The target was a glutaredoxin from Lachnospiraceae, a member of a family of small thiol-disulfide redox proteins. Its site was a helical face with neighbouring strand and loop residues, and the binder was an antibody Fv.

Target sequence: MRVTLIGSHLCPDTVAAMNRLLAEGAEIEYKDILSCHRDLREYLNLRDNSPVFDEVRGTDRLGVPCFITEDGTVTLDIADVLGHR

Starting design: VH: DVQLQESGPSLVKPSQTLSLTCSVTGDSIARTQWSWIRKFPGNRLEYMGFVMPGGIPIYNPSLKSRISITRDTSKNQYYLDLNSVTTEDTATYYCANGVLFYWGQGTLVTVSA VL: DIVLTQSPATLSVTPGNSVSLSCRASQSVSDVLHWYQQKSHESPRLLIKYASQLASGIPSRFSGSGSGTDFTLSINSVETEDFGMYFCQQQDGVSTTFGGGTKLEIK

The two are predicted to dock like this:
Amino acid sequence: MRVTLIGSHLCPDTVAAMNRLLAEGAEIEYKDILSCHRDLREYLNLRDNSPVFDEVRGTDRLGVPCFITEDGTVTLDIADVLGHR
Amino acid sequence: DVQLQESGPSLVKPSQTLSLTCSVTGDSIARTQWSWIRKFPGNRLEYMGFVMPGGIPIYNPSLKSRISITRDTSKNQYYLDLNSVTTEDTATYYCANGVLFYWGQGTLVTVSA
Amino acid sequence: DIVLTQSPATLSVTPGNSVSLSCRASQSVSDVLHWYQQKSHESPRLLIKYASQLASGIPSRFSGSGSGTDFTLSINSVETEDFGMYFCQQQDGVSTTFGGGTKLEIK
Repeated sequence: MRVTLIGSHLCPDTVAAMNRLLAEGAEIEYKDILSCHRDLREYLNLRDNSPVFDEVRGTDRLGVPCFITEDGTVTLDIADVLGHR
Repeated sequence: DVQLQESGPSLVKPSQTLSLTCSVTGDSIARTQWSWIRKFPGNRLEYMGFVMPGGIPIYNPSLKSRISITRDTSKNQYYLDLNSVTTEDTATYYCANGVLFYWGQGTLVTVSA
Repeated sequence: DIVLTQSPATLSVTPGNSVSLSCRASQSVSDVLHWYQQKSHESPRLLIKYASQLASGIPSRFSGSGSGTDFTLSINSVETEDFGMYFCQQQDGVSTTFGGGTKLEIK
């Protein structure tokens, strides 16, 4: 399975999610919001506009790790990525 | 099949820098995480750190400012530098992928005058 | 730091008998606990991932159980090729530590 993982190298949950996905044989495209502006801008577009982030917007939570499945579905729950495949 | 192979000197003098190379075949090092681990005499294993996709390293705090993990994606290699070594750094050094499914064969590095 | 305490340090067994090896974590690691075998002059080999999932190519006589702080590796009917060191390892986020190991030896 192929998945885009948006997160941060300073976020332990991002690293844990990456490890879990790799253990399941996933092909991961990783994007790090603290490493380059391109990845940060992609994340901000999702955080600003995606209904998945409705409960995140207006709080101090980042909503990372964030997953985008091969069919373009955005989710904050790794179980949605692992359970579907 | 992913294969990893450590290379570098087997003997390093105290206060010098221990430098090792891990050569990876069967996968691109740019896509995933890659780790260094060492085993001391007496069978104690220590996780030293890893490098993220994109090249950002994350280190075991016990190794703090002495350790550097870097990579060269064009050579499909990643590296360990451990500064200011002492005889307590004598160990077998392993490279491994980030989930530790694949390990190199290990290389014994002795720190001795 | 999460400390993993393995017991016993040495376990002597006659081939054909079954054994259990213990790994106790100083705080919960959920299910992120892996087991490795290391024979003399070899690199570690993954046996069990995420507490209970048998790794590819590992004989079904190996099994793992537990969650949180208490974990067990079980070997049904030990074979002569099973003697060596066994390590548990946790990877809770960016933290990775190993247990001190259990030596499995012939009685």

Numbering runs sequentially along each chain. Binder residues are marked VH or VL, and all others belong to the target. Initially, VH covered His9, Tyr30 and the helix from Val15 to Ala23, while VL also met that helix, notably at Asn19 and Arg20. All structures and binding changes were computed, and none was confirmed by measurement.

## Step 1: VH I56V

The VH I56V variant was predicted to bind about as well as the starting design, which remained the current lead. In CDR-H2, valine rested against the target's His9 just as isoleucine had, suggesting that the extra methyl group added little.

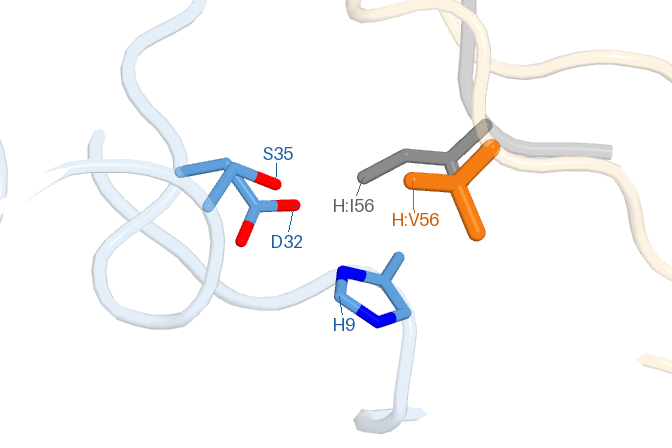
VH I56V near His9, Asp32 and Ser35, with the old side chain gray, the new one orange and target residues blue. Each close-up shows one of several predicted models, with close polar atoms joined by dashes; a bond that most other predictions lack is treated as absent in the text.

## Step 2: VL D31A

With VL D31A built in, the target was expected to find a far looser partner. VL Asp31 in CDR-L1 had formed a salt bridge with Arg20, which alanine cannot do. The variant could not be placed reliably on the target, so the lost charge pair was a likely explanation only.

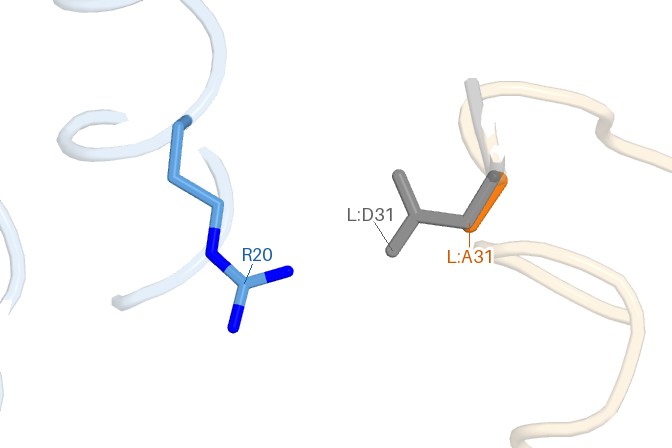
VL D31A beside the target's Arg20.

## Step 3: VH I56L

The VH I56L variant bound less strongly than the current lead in the model. Leucine still touched His9, but VL Tyr50 lost its hydrogen bond to the Arg20 backbone. Isoleucine and valine branch at the beta carbon and leucine one carbon further out, a difference that may have shifted the fit.

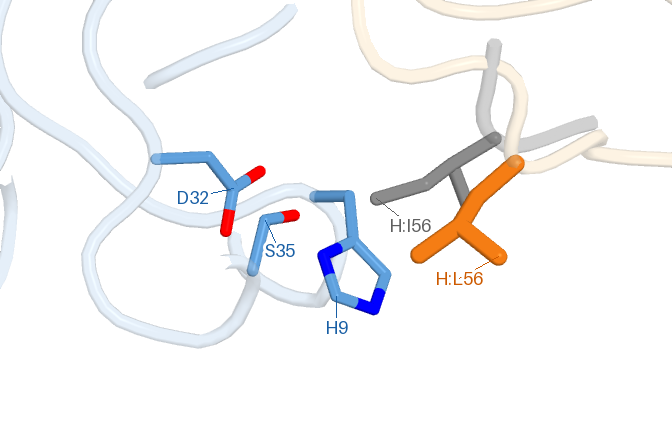
VH I56L near the target's His9, Asp32 and Ser35.

## Step 4: VH Q33N

VH Q33N was predicted to be beneficial and became the current lead. The shorter amide in CDR-H1 kept the hydrogen bond to Asn19 but gave up packing against Met18. Elsewhere, VH Ile56 gained contact with the target's Asp32 and VH Ile58 with His9, while VH Val99 left Leu22 and VL Lys49 lost its hydrogen bond to the Ala23 backbone. Shortening the side chain perhaps let CDR-H2 settle closer.

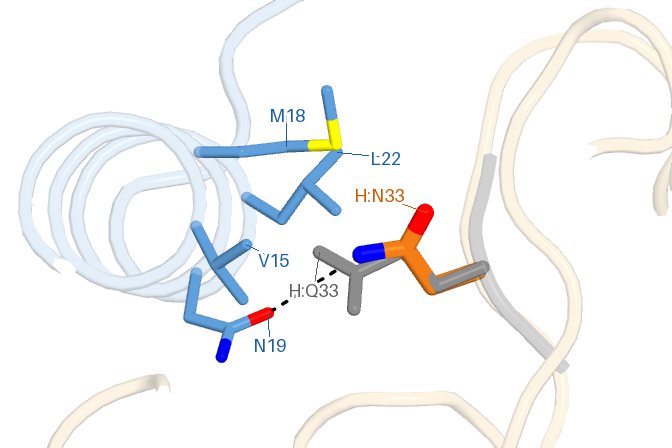
VH Q33N among the target's Val15, Met18, Asn19 and Leu22.

## Step 5: VH M52F

Introducing VH M52F gave a looser predicted partner. Methionine had lain against His9, Met18 and Tyr30, whereas phenylalanine exchanged Met18 for Val15. The new contacts of VH Ile56 and VH Ile58 also disappeared, suggesting that a rigid ring fitted here less well than a flexible chain.

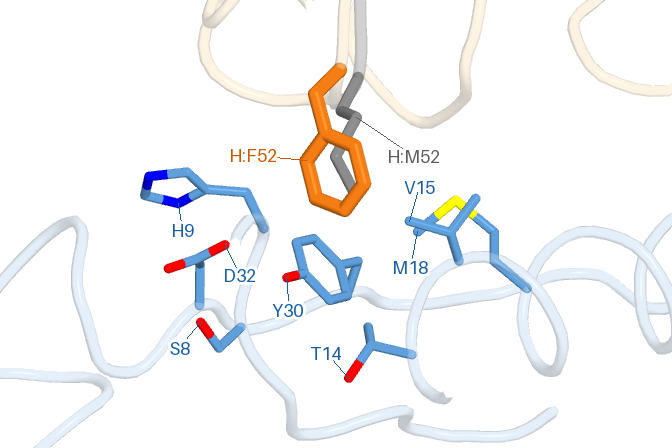
VH M52F with nearby target residues, including His9, Val15, Met18 and Tyr30.

## Step 6: VH G98D

Computed binding for VH G98D fell far below that of the current lead. This CDR-H3 glycine had only grazed Asn19, and aspartate found no lasting contact. VH Phe101 lost Ala23, although VH Met52 gained Val15 and VH Val99 regained Leu22. A charged side chain may have been hard to accommodate, or the loop may have needed glycine's flexibility.

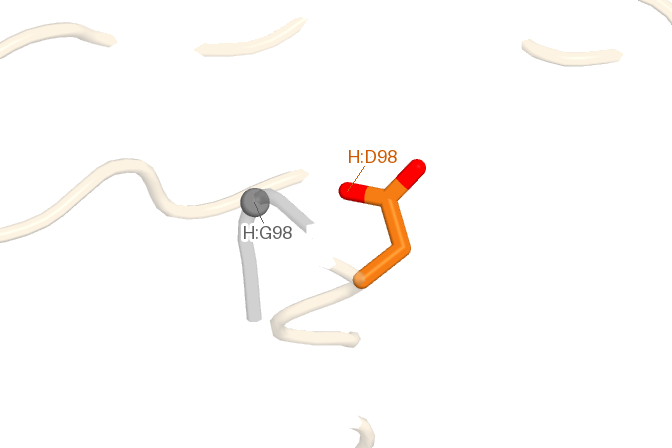
VH G98D, with the old binder overlaid on the new pose and no target residue near enough to draw.

## Step 7: VH F101W

VH F101W proved inconsequential in the prediction and was not kept. Either aromatic ring in CDR-H3 covered Ala23, and VH Met52 picked up Val15. The small alanine apparently offered little more surface for a larger ring to bury.

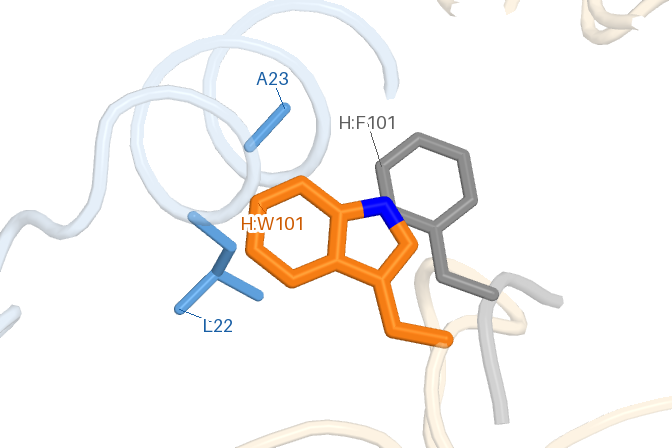
VH F101W beside the target's Leu22 and Ala23.

## Step 8: VH I58M

A binder carrying VH I58M was expected to hold the target more loosely. Methionine preserved this CDR-H2 position's contact with His9, and VH Val99 regained Leu22, so the contacts did not explain the decline.

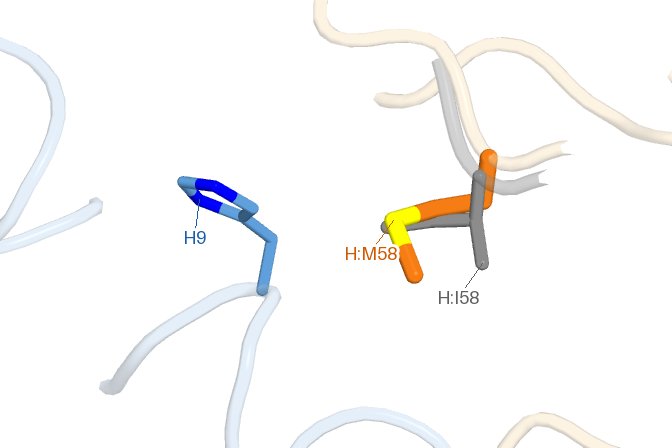
VH I58M next to the target's His9.

## Step 9: VH I56L

Tried again, now alongside VH Asn33, VH I56L bound far less strongly than the current lead in the model. Leucine kept His9 and the target's Asp32 and added Ser35. VH Met52 gained Val15 and VL Lys49 recovered its hydrogen bond to Ala23, but VH Ile58 lost His9. Leucine's shape may have displaced that neighbour, and the added contacts did not compensate.

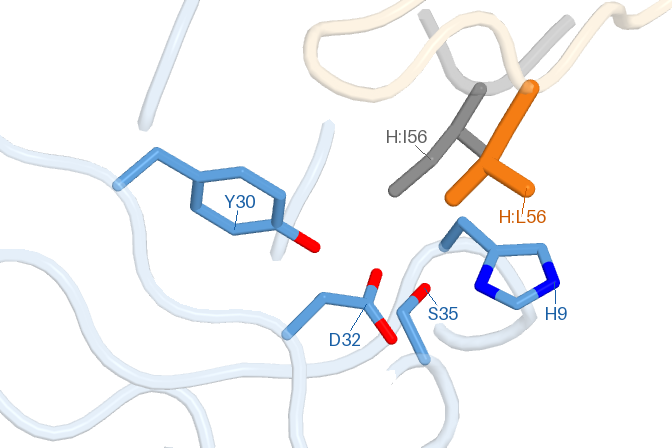
VH I56L among the target's His9, Tyr30, Asp32 and Ser35.

## Step 10: VL G93S

The predicted verdict on VL G93S was detrimental. Glycine in CDR-L3 had brushed Pro12, Val15 and Ala16, while serine made no persistent contact, though VL Lys49 regained its hydrogen bond to Ala23. Even a small side chain may have hindered the loop's approach to the helix.

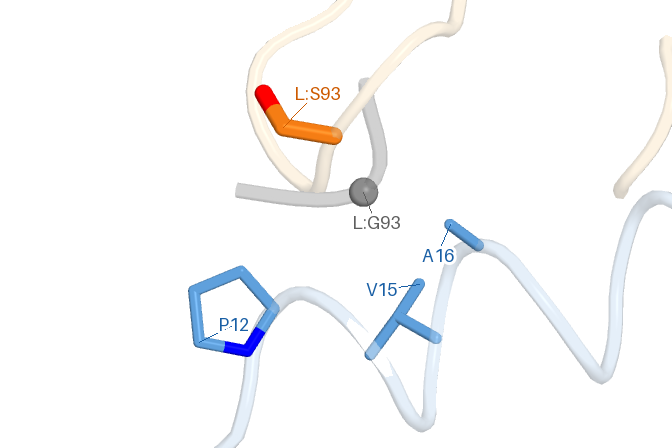
VL G93S facing the target's Pro12, Val15 and Ala16.

## Step 11: VL D31E

With VL D31E, the target was expected to find an essentially unchanged partner, and the current lead stood. Glutamate maintained the salt bridge to Arg20. Taken with the alanine variant, this suggested that charge mattered more than length.

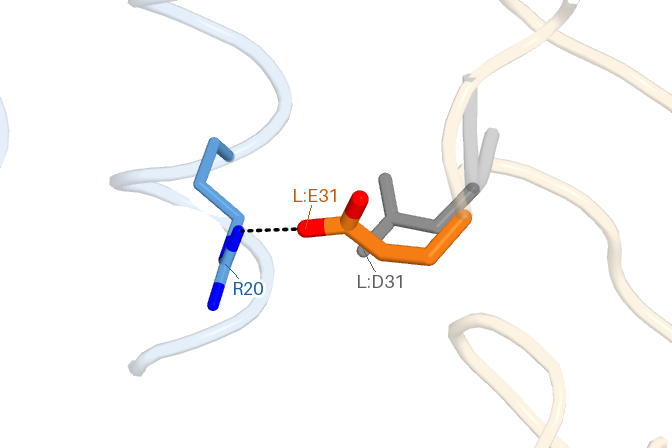
VL D31E beside the target's Arg20.

## Step 12: VL V94D

The VL V94D variant bound more strongly in the model and became the current lead. By this stage the CDR-L3 valine only skimmed Pro12, whereas aspartate packed against both Pro12 and Val15. Closer packing may have helped, but no salt bridge or hydrogen bond appeared to explain why an acid suited these nonpolar neighbours.

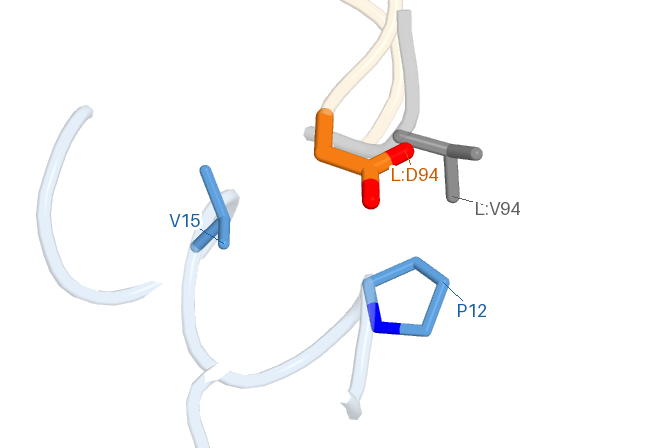
VL V94D against the target's Pro12 and Val15.

## Step 13: VH I58T

VH I58T was computed to be detrimental. Isoleucine had leaned on His9, but the smaller, more polar threonine held no stable contact. Since methionine had also fared worse, both reach and shape probably counted here.

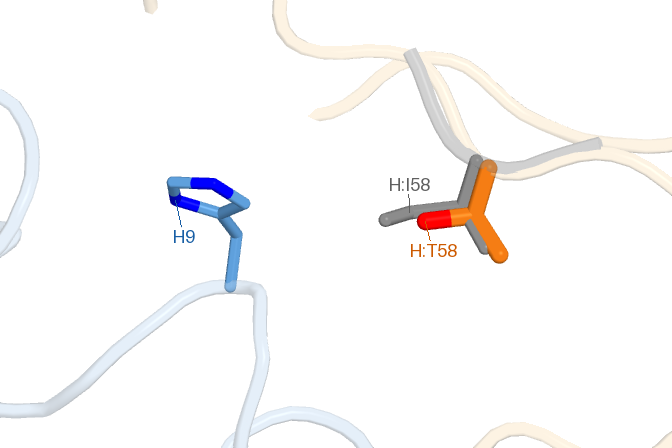
VH I58T near the target's His9.

## Step 14: VH T32L

Adding VH T32L produced a looser predicted partner. Threonine in CDR-H1 had packed against Leu22, which the incoming leucine scarcely reached. Greater hydrophobicity apparently could not make up for a poorer fit.

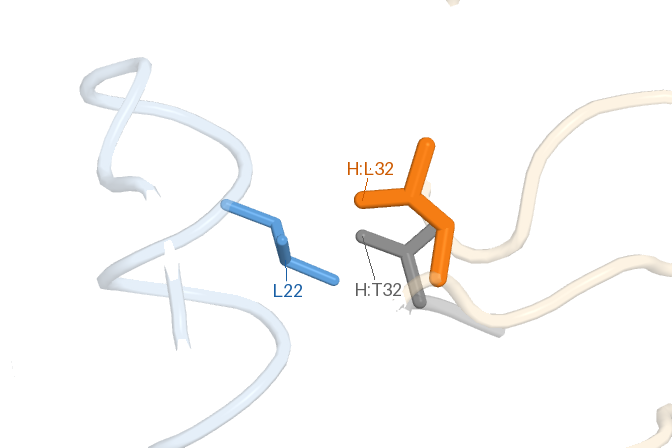
VH T32L beside the target's Leu22.

## Step 15: VH P53L

Modelled binding for VH P53L exceeded that of the current lead, and the substitution was kept. Leucine in CDR-H2 retained proline's contacts with Met18 and Tyr30 and extended to Ile28, probably covering this hydrophobic patch more fully. The hydrogen bond from VH Asn33 to Asn19, which had lapsed in the preceding lead, also returned.

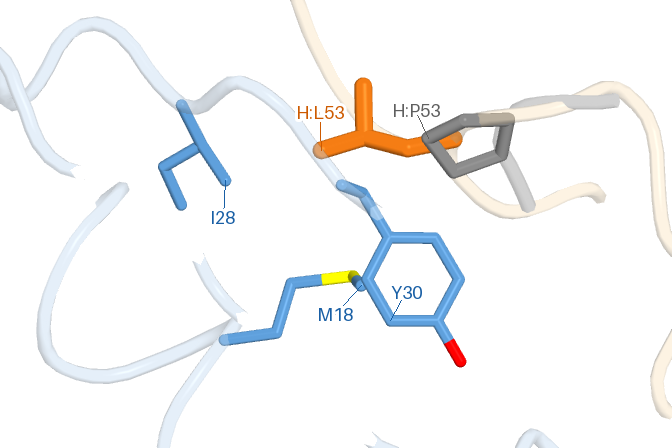
VH P53L against the target's Met18, Ile28 and Tyr30.

## The final design and the target's preferences

The best design combined VH Q33N + VH P53L + VL V94D. It was predicted to bind far better than the start, with a confidently modelled interface.

Final design: VH: DVQLQESGPSLVKPSQTLSLTCSVTGDSIARTNWSWIRKFPGNRLEYMGFVMLGGIPIYNPSLKSRISITRDTSKNQYYLDLNSVTTEDTATYYCANGVLFYWGQGTLVTVSA VL: DIVLTQSPATLSVTPGNSVSLSCRASQSVSDVLHWYQQKSHESPRLLIKYASQLASGIPSRFSGSGSGTDFTLSINSVETEDFGMYFCQQQDGDSTTFGGGTKLEIK

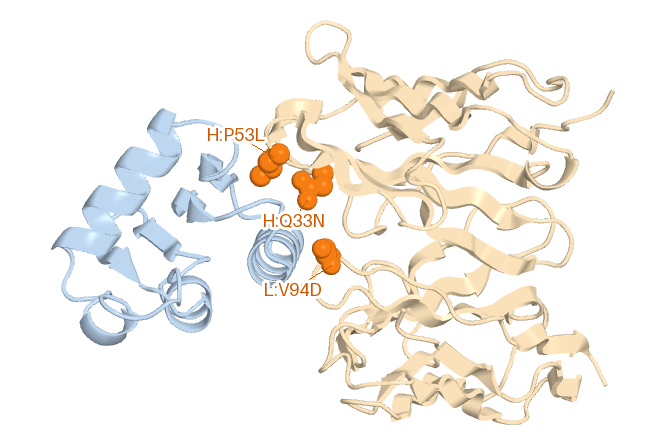
The final complex, with the target pale blue, the binder pale orange and side chains changed from the start as orange spheres.

The predictions favored two polar anchors: an acid of either length at VL 31 for Arg20, and a short amide at VH 33 for Asn19. Around His9, Met18, Ile28 and Tyr30, they favored shape-matched hydrophobic residues: methionine at VH 52, leucine at VH 53, isoleucine or valine at VH 56, and isoleucine at VH 58.

Along the helix, they favored aspartate at VL 94 against Pro12 and Val15 and threonine at VH 32 against Leu22, and accepted phenylalanine or tryptophan at VH 101 over Ala23. VH Phe50, VH Val99 and VL Tyr50 completed the interface but were never varied.

The predictions argued against removing the charge at VL 31 or replacing the glycines at VH 98 and VL 93, though only one replacement of each glycine was tried. They also disfavored phenylalanine at VH 52, leucine at VH 32 or VH 56, and methionine or threonine at VH 58.